A tyrosine sat on a helix of the target, an ABC transporter ATP-binding protein from Blautia, in a site it shared with leucines, prolines and stretches of loop backbone.

Target sequence: MDEMCLEMCKITRWERGYRLILDHVDFSVHKKEKVLIRGKIQEDIRQMFLVASGVTAAQEGTCRISRAGIIPEQFPDLERMRAMDYLLLPLLTQGYERKQAWEQIKPVVKASTLWEKRMIYVKNLTAYEKVVLLSIAALSTEPEILLAGDGISKMTEEERKKYGTWISGRLADSGMAFAAFGNLWEDILCFDRICEIQNGHLLEIHNTREEKG

Starting nanobody (VHH): QVQLVESGGGSVQAGGSLRLSCAASGSISSINAMAWFRQAPGKGREGVAVIAGNTFYADAVKGRFTISQDNAKNTLYLQMNSLKPEDTAMYYCAALTYFPGPGIWNHPALVDYWGQGTQVTVSS

A model of the two together, with the target as the first chain:
């Protein structure tokens, strides 16, 4: 039985100008684990997220991930797509018919601020509403691991707290692993492990098992 | 703005191979993913393959098609092997400035730039 949901082995990533962002990084996330990735340089956090999610390639190393939901940092600025249309995309991609897909996600949408906005174009949603949209879409496939970028940094502090309460409820209802990428996540959720990117290396600075031990 | 120009389409017998190319030009630094879509007669456009950090494929083409790119030449490729009559379609190069991840890439509403298309016809 494989308990590991994300495994990065010797991940090495350069950026333009040959700045070394990740230097032979080893990282893993296990089933049910909540892990935070933080750091002083936002671009480093973003690049680690993009490699973990499969959006950007590492130049060296390997990354294996279980069936994942991805909450991207970049917001969709889709001119002609309504919120409801975006929400259906993950299930439609899996082969659901539109009606089936809607019936599956409708209860979660009704329990969110998006119910009243479901026919509004995505471009007209607030930053908070966009992150909720992206979260419901990512969760709709019932993933084994959820990866979240730094979209919450575009909310107000009050909105981040409201979102934290909401997403915590979603995470508590499942055996899903969770990896959050960004400094402000620490203000709204508790994590089993906290890791920090320093000079191309990933350092574990908090682990609840060690505190108990 | 981004311009995409496809080439390499044509007619081939079932079981044959074709290689499609797509040259990208313009403000290409804004592109986060490149993809191939296709449209069979009477049907909507459907995603075939996408390349970003990794590659992802529609189930119907897995193991037969390979997407690749040459970043130095800003060129996207689709190697199509073991072609079947149901692969007959107009094939479009596509560029995405927003790539949401592997689970929802293959819907045409996510595409920011399209090429003009190149016809692939597979005869029995």

Nothing here was measured in the laboratory; the structures and binding effects were all computed predictions. Numbering runs sequentially along each chain, without an antibody scheme, and residues belong to the binder unless marked as the target's.

At the start, Gly53 and Asn54 in CDR2 made backbone hydrogen bonds to the target's Gly54–Val55 loop. In CDR3, Tyr98 hydrogen-bonded to that target tyrosine, Tyr86, while Phe99 rested against target Val55. Ile104, Asn106, His107 and Leu110 lay along the target helix from Tyr86 to Thr93.

The first mutant, p.Phe56Tyr + p.Asp59Leu, ranked higher than the start and became the working design. In CDR2, Phe56 had only grazed target Gly54, whereas tyrosine lay against it and hydrogen-bonded to its backbone, although Asn54 lost its own backbone bond there. Position 59 had no lasting contact in either form, so the added hydroxyl was the likelier contributor, though it was not tested alone.

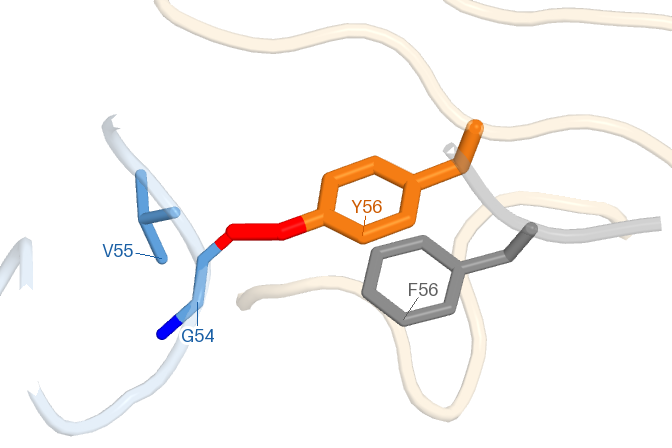
The p.Phe56Tyr mutation near target Gly54 and Val55, with the old side chain gray, the new one orange and target residues blue. Each close-up shows one of several predicted models, with close polar atoms joined by dashes; only those that persist from model to model count as bonds in the text.

The pair p.Ala52Ser + p.Pro100Ala was predicted to be helpful and was carried forward. Ala52 in CDR2 had made no steady contact, but serine hydrogen-bonded to the backbone of target Val55. In CDR3, Ala100 settled against target Pro72, where proline had only brushed the target's Ile70, Pro72 and Tyr86. Either change could have contributed.

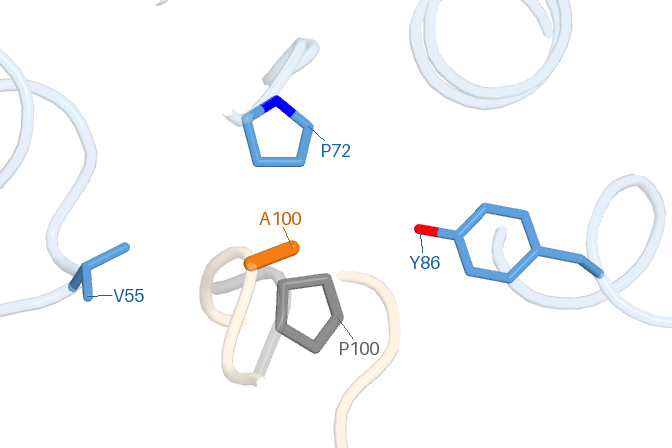
The p.Pro100Ala mutation beside target Val55, Pro72 and Tyr86.

With p.Ser52Thr + p.Leu110Val, the design ranked lower. Threonine kept the bond to target Val55. Leu110 in CDR3 had contacted target Leu78 and Leu89, and the shorter valine scarcely reached the latter, suggesting a cost in hydrophobic contact. Asn32 and Thr97 also lost hydrogen bonds to target Gln74, while Tyr98 gained one to its backbone.

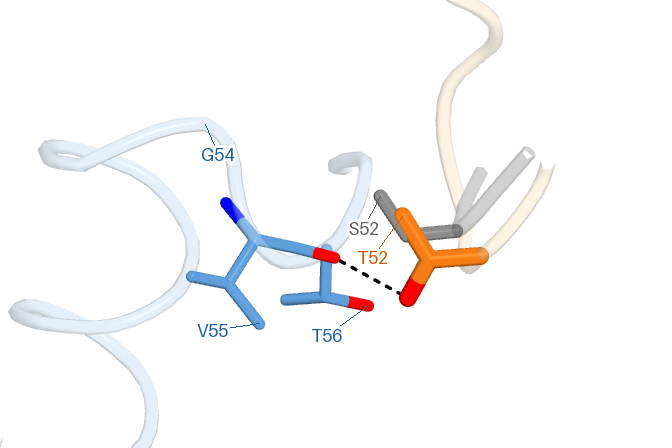
The p.Ser52Thr mutation with target Gly54, Val55 and Thr56.

The mutant p.Gly53Leu + p.Tyr98Arg ranked far lower and could not be placed reliably on the target. Gly53 had lightly touched target Ala57, while Tyr98 had nestled among target Gln74, Phe75, Pro76 and Tyr86. A flexible, charged arginine may have suited that largely nonpolar patch poorly, or leucine may have crowded CDR2.

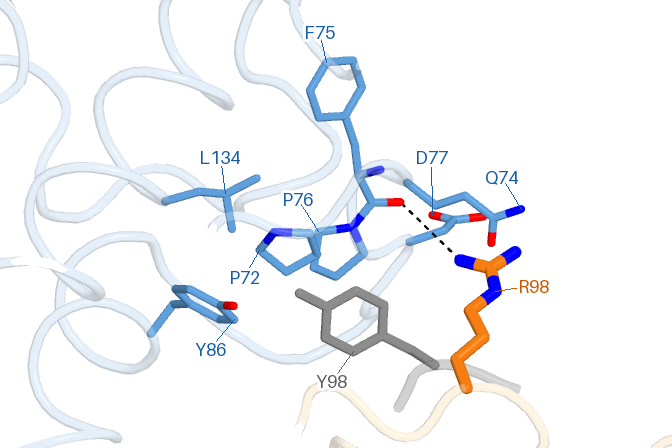
The p.Tyr98Arg mutation among target residues including Gln74, Phe75, Pro76 and Tyr86.

Combining p.Ala100Trp + p.Ile104Met in CDR3 was predicted to be harmful. Tryptophan reached target Pro76 as well as Pro72, and methionine kept isoleucine's contacts with target Tyr86, Leu89 and Pro90. However, Asn54 and Tyr56 lost hydrogen bonds to target Gly54, as did Asn32 to target Gln74. The added bulk may have shifted the binder.

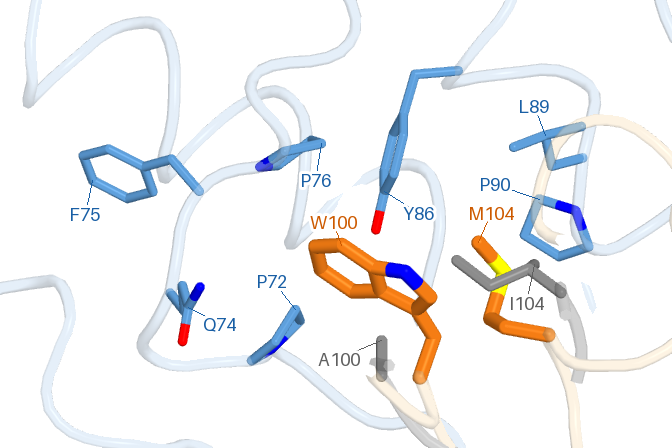
The mutations p.Ala100Trp + p.Ile104Met near target Pro72, Pro76, Tyr86, Leu89 and Pro90.

For p.Tyr56Glu + p.Gly103Met, the ranking was about unchanged, and the working design stayed. Glutamate gave up the hydrogen bond to target Gly54. In CDR3, methionine traded glycine's backbone bond to target Thr93 for glancing contacts with target Ala68, Ile70, Pro90 and Thr93. Both mutations may have been harmless, or their effects may have cancelled.

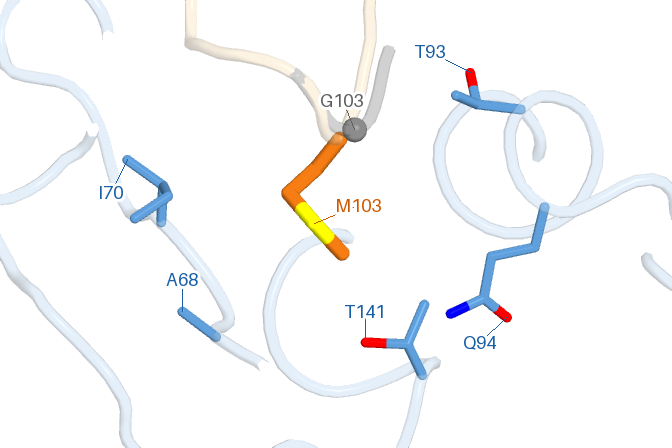
The p.Gly103Met mutation near target Ala68, Ile70 and Thr93.

Next, p.Ile104Phe + p.Asn106Thr ranked lower. Phenylalanine retained target Tyr86 and Pro90 but exchanged target Leu89 for Ala137. Threonine still hydrogen-bonded to target Thr93, without asparagine's close packing. The fit along the helix appeared to depend on shape as well as chemical class.

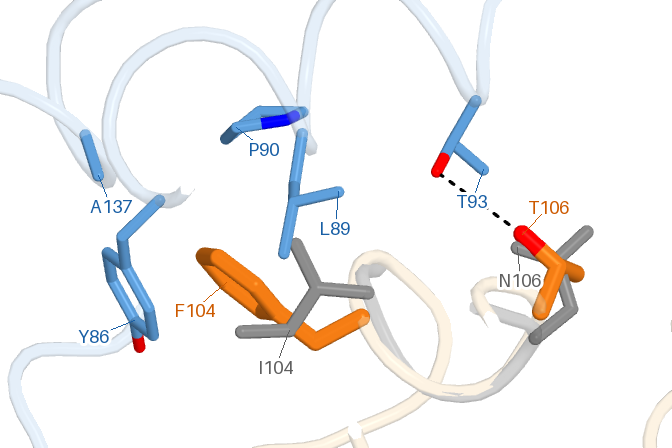
The mutations p.Ile104Phe + p.Asn106Thr with target Tyr86, Leu89, Pro90, Thr93 and Ala137.

The combination p.Tyr98Phe + p.Leu110Ala was predicted to be very harmful. Phenylalanine preserved much of the ring packing but lacked the hydroxyl that had bonded to target Tyr86, and alanine fell short of target Leu78 and Leu89. Hydrogen bonds to target Gln74 and Thr93 disappeared elsewhere too. The cost could not be divided between the two mutations.

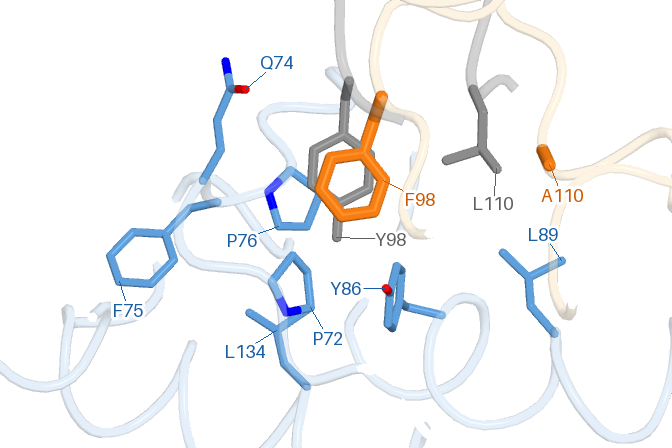
The mutations p.Tyr98Phe + p.Leu110Ala near target Phe75, Pro76, Tyr86 and Leu89.

Introducing p.Gly103Tyr + p.Leu110Arg left the design ranked far lower, with no trustworthy arrangement of the complex. Gly103 had bonded through its backbone to target Thr93, and Leu110 had met target Leu78 and Leu89. A charge beside those leucines, or a large ring replacing glycine, could have disrupted the fit.

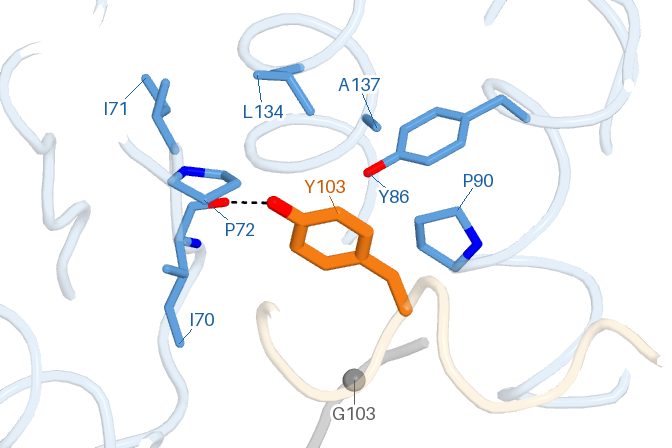
The p.Gly103Tyr mutation near target Ile70, Pro72, Tyr86 and Pro90.

The mutant p.Phe99Trp + p.Ala100Asp ranked lower. Both positions kept their packing and added a hydrogen bond, tryptophan to the backbone of target Val55 and aspartate to target Tyr86. Yet Tyr98 lost contact with target Phe75, and Asn32 and Thr97 lost their bonds to target Gln74. Those losses, or the cost of stripping water from aspartate, may have outweighed the gains.

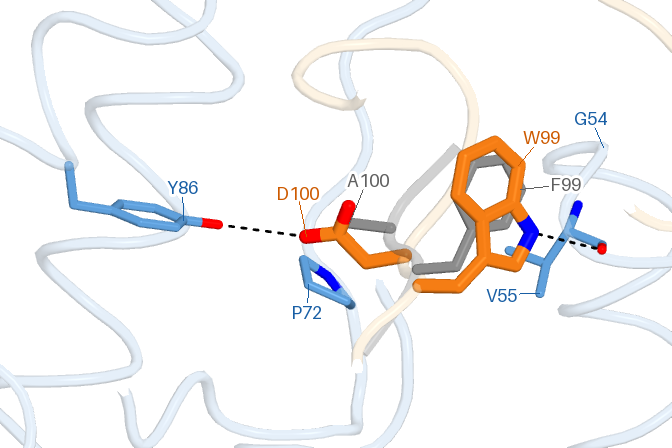
The mutations p.Phe99Trp + p.Ala100Asp with target Gly54, Val55, Pro72 and Tyr86.

With p.Thr55Gly + p.Ala100Pro, the mutant ranked higher and became the working design. Position 55 in CDR2 made no steady contact before or after, and the restored proline met target Pro72 as alanine had. Tyr56 regained packing against target Gly54, while Asn32 lost its bond to target Gln74. These contacts did not clearly explain the gain; altered loop flexibility was one possibility.

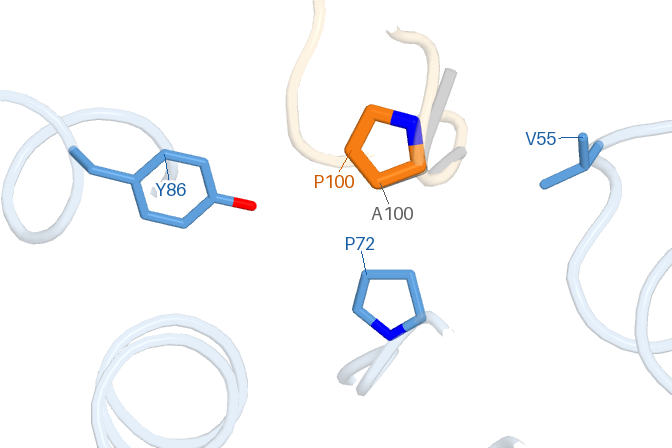
The p.Ala100Pro mutation beside target Val55, Pro72 and Tyr86.

The pair p.Gly103His + p.His107Val was predicted to be harmful. Gly103 had by now only skimmed target Pro90 and Thr93, whereas histidine pressed against target Ile70 and Pro90 and bonded to the former's backbone. Valine kept the contact of His107 with target Leu89, and Tyr98 gained a bond to target Gln74. The contacts alone left the decline unexplained.

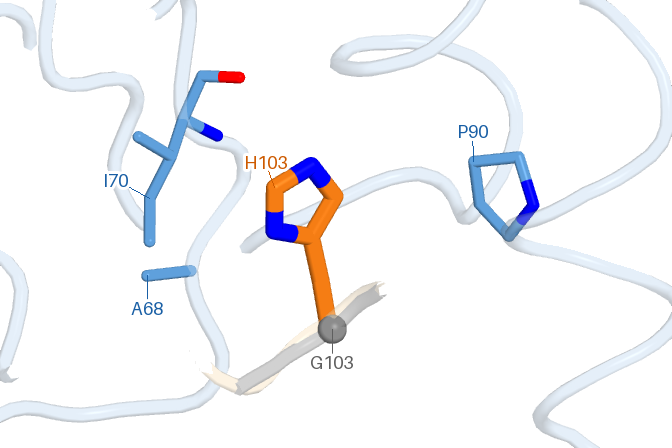
The p.Gly103His mutation with target Ala68, Ile70 and Pro90.

The mutant p.Ser52Glu + p.Gly101Arg ranked far lower, and its placement was uncertain. Ser52 had hydrogen-bonded to target Val55, which Gly101 in CDR3 had just touched. Two long, charged side chains may not have fitted where small residues had approached that loop.

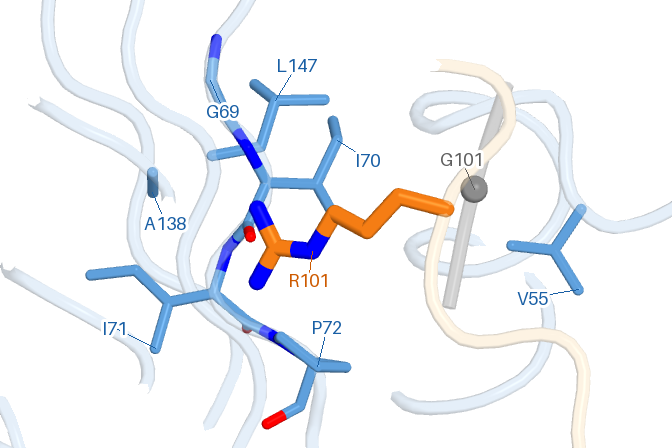
The p.Gly101Arg mutation, overlaid on the earlier design's pose, near target Val55, Ile70 and Pro72.

Making p.Gly103Gln + p.His107Ile lowered the ranking. Glutamine leaned on target Ile70 in place of glycine's faint contacts, and isoleucine maintained contact with target Leu89. Reaching target Ile70 again brought no net benefit, though the simultaneous loss of His107 obscured the cause.

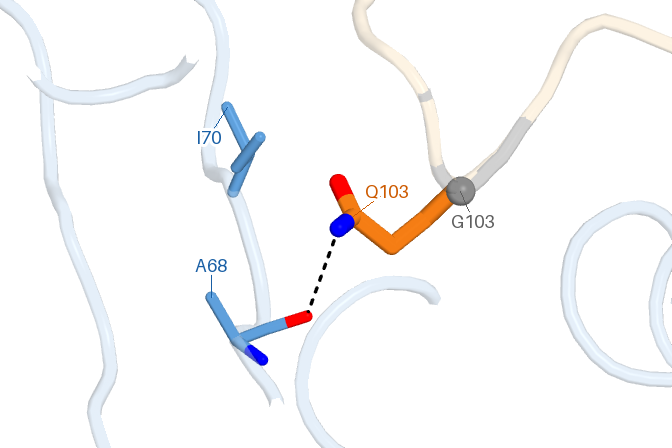
The p.Gly103Gln mutation beside target Ala68 and Ile70.

The combination p.Asn32Ser + p.Ser52Leu was predicted to be very harmful and yielded no dependable complex. Asn32 in CDR1 had only grazed target Gln74, whereas Ser52 had bonded to target Val55. Leucine, bulkier and without a hydroxyl, seemed the likelier cause.

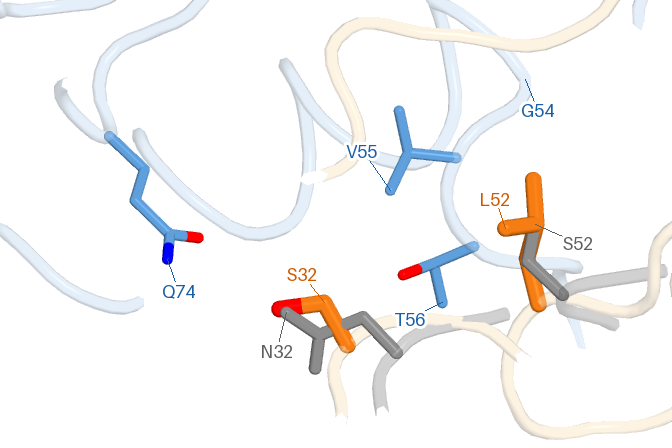
The mutations p.Asn32Ser + p.Ser52Leu with target Gly54, Val55, Thr56 and Gln74.

With p.Gly103Leu + p.Leu110Phe, the design ranked far lower. Leu103 gained contact with target Ile70 and a backbone bond to target Thr93, while Phe110 reached target Leu78 and Met81 in addition to Leu89. However, Tyr98 lost its packing with target Phe75 and Tyr86 and its bond to the latter, bonding instead to the backbone of target Gln74. The larger side chains may have dislodged it.

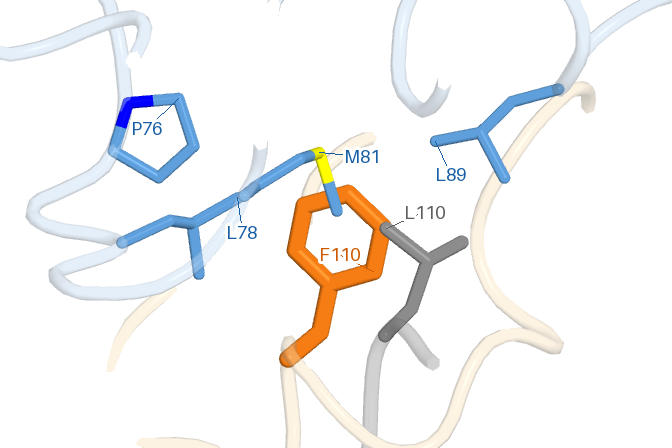
The p.Leu110Phe mutation with target Pro76, Leu78, Met81 and Leu89.

The mutant p.Tyr56Glu + p.Phe99Leu ranked far lower and had no reliable docking position. It removed the rings that had covered target Gly54 and Val55, along with the Tyr56 hydrogen bond. The earlier tolerance of Glu56 cast suspicion on losing Phe99, although the background and partner mutation had differed.

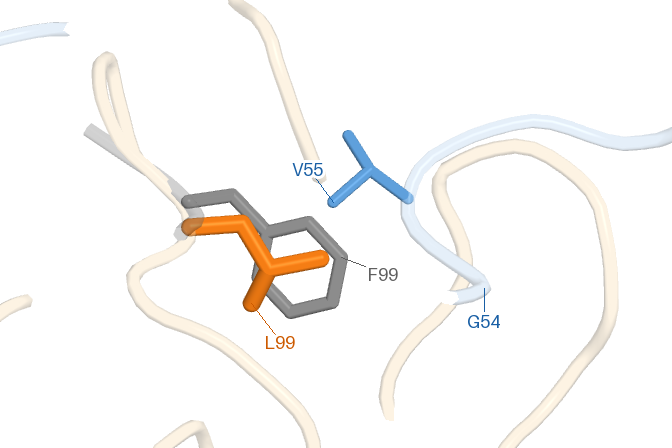
The p.Phe99Leu mutation, overlaid on the earlier design's pose, beside target Gly54 and Val55.

The best design overall carried p.Ala52Ser + p.Thr55Gly + p.Phe56Tyr + p.Asp59Leu, with position 100 back at proline. It ranked far higher than the start, and its interface was predicted with moderate confidence.

Final sequence: QVQLVESGGGSVQAGGSLRLSCAASGSISSINAMAWFRQAPGKGREGVAVISGNGYYALAVKGRFTISQDNAKNTLYLQMNSLKPEDTAMYYCAALTYFPGPGIWNHPALVDYWGQGTQVTVSS

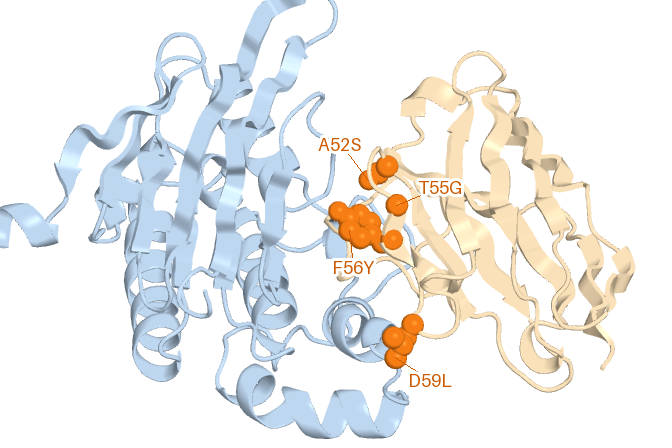
The final complex, with the target pale blue, the binder pale orange and side chains that differ from the start as orange spheres.

For this target, the predictions favored hydrogen bonds from CDR2 to the backbone of the target's Gly54–Thr56 loop, supplied by a small hydroxyl side chain at 52, Asn54 and a possibly dispensable Tyr56. In CDR3, they favored Tyr98 with both ring and hydroxyl engaging target Tyr86, Phe99 against target Val55, and a compact proline or alanine at 100. Along the target helix, they favored medium-sized aliphatic side chains, Ile104 and Leu110, alongside Asn106 and His107.

Because mutations came in pairs, each preference remained an inference. The predictions argued against long side chains at 52, charge at 98, 100 or 110, and either shrinking or enlarging Leu110, and no mutant that enlarged Gly103 ranked higher. Above all, they favored keeping the fit around target Val55 and Tyr86 over reaching for extra contacts with bulkier residues.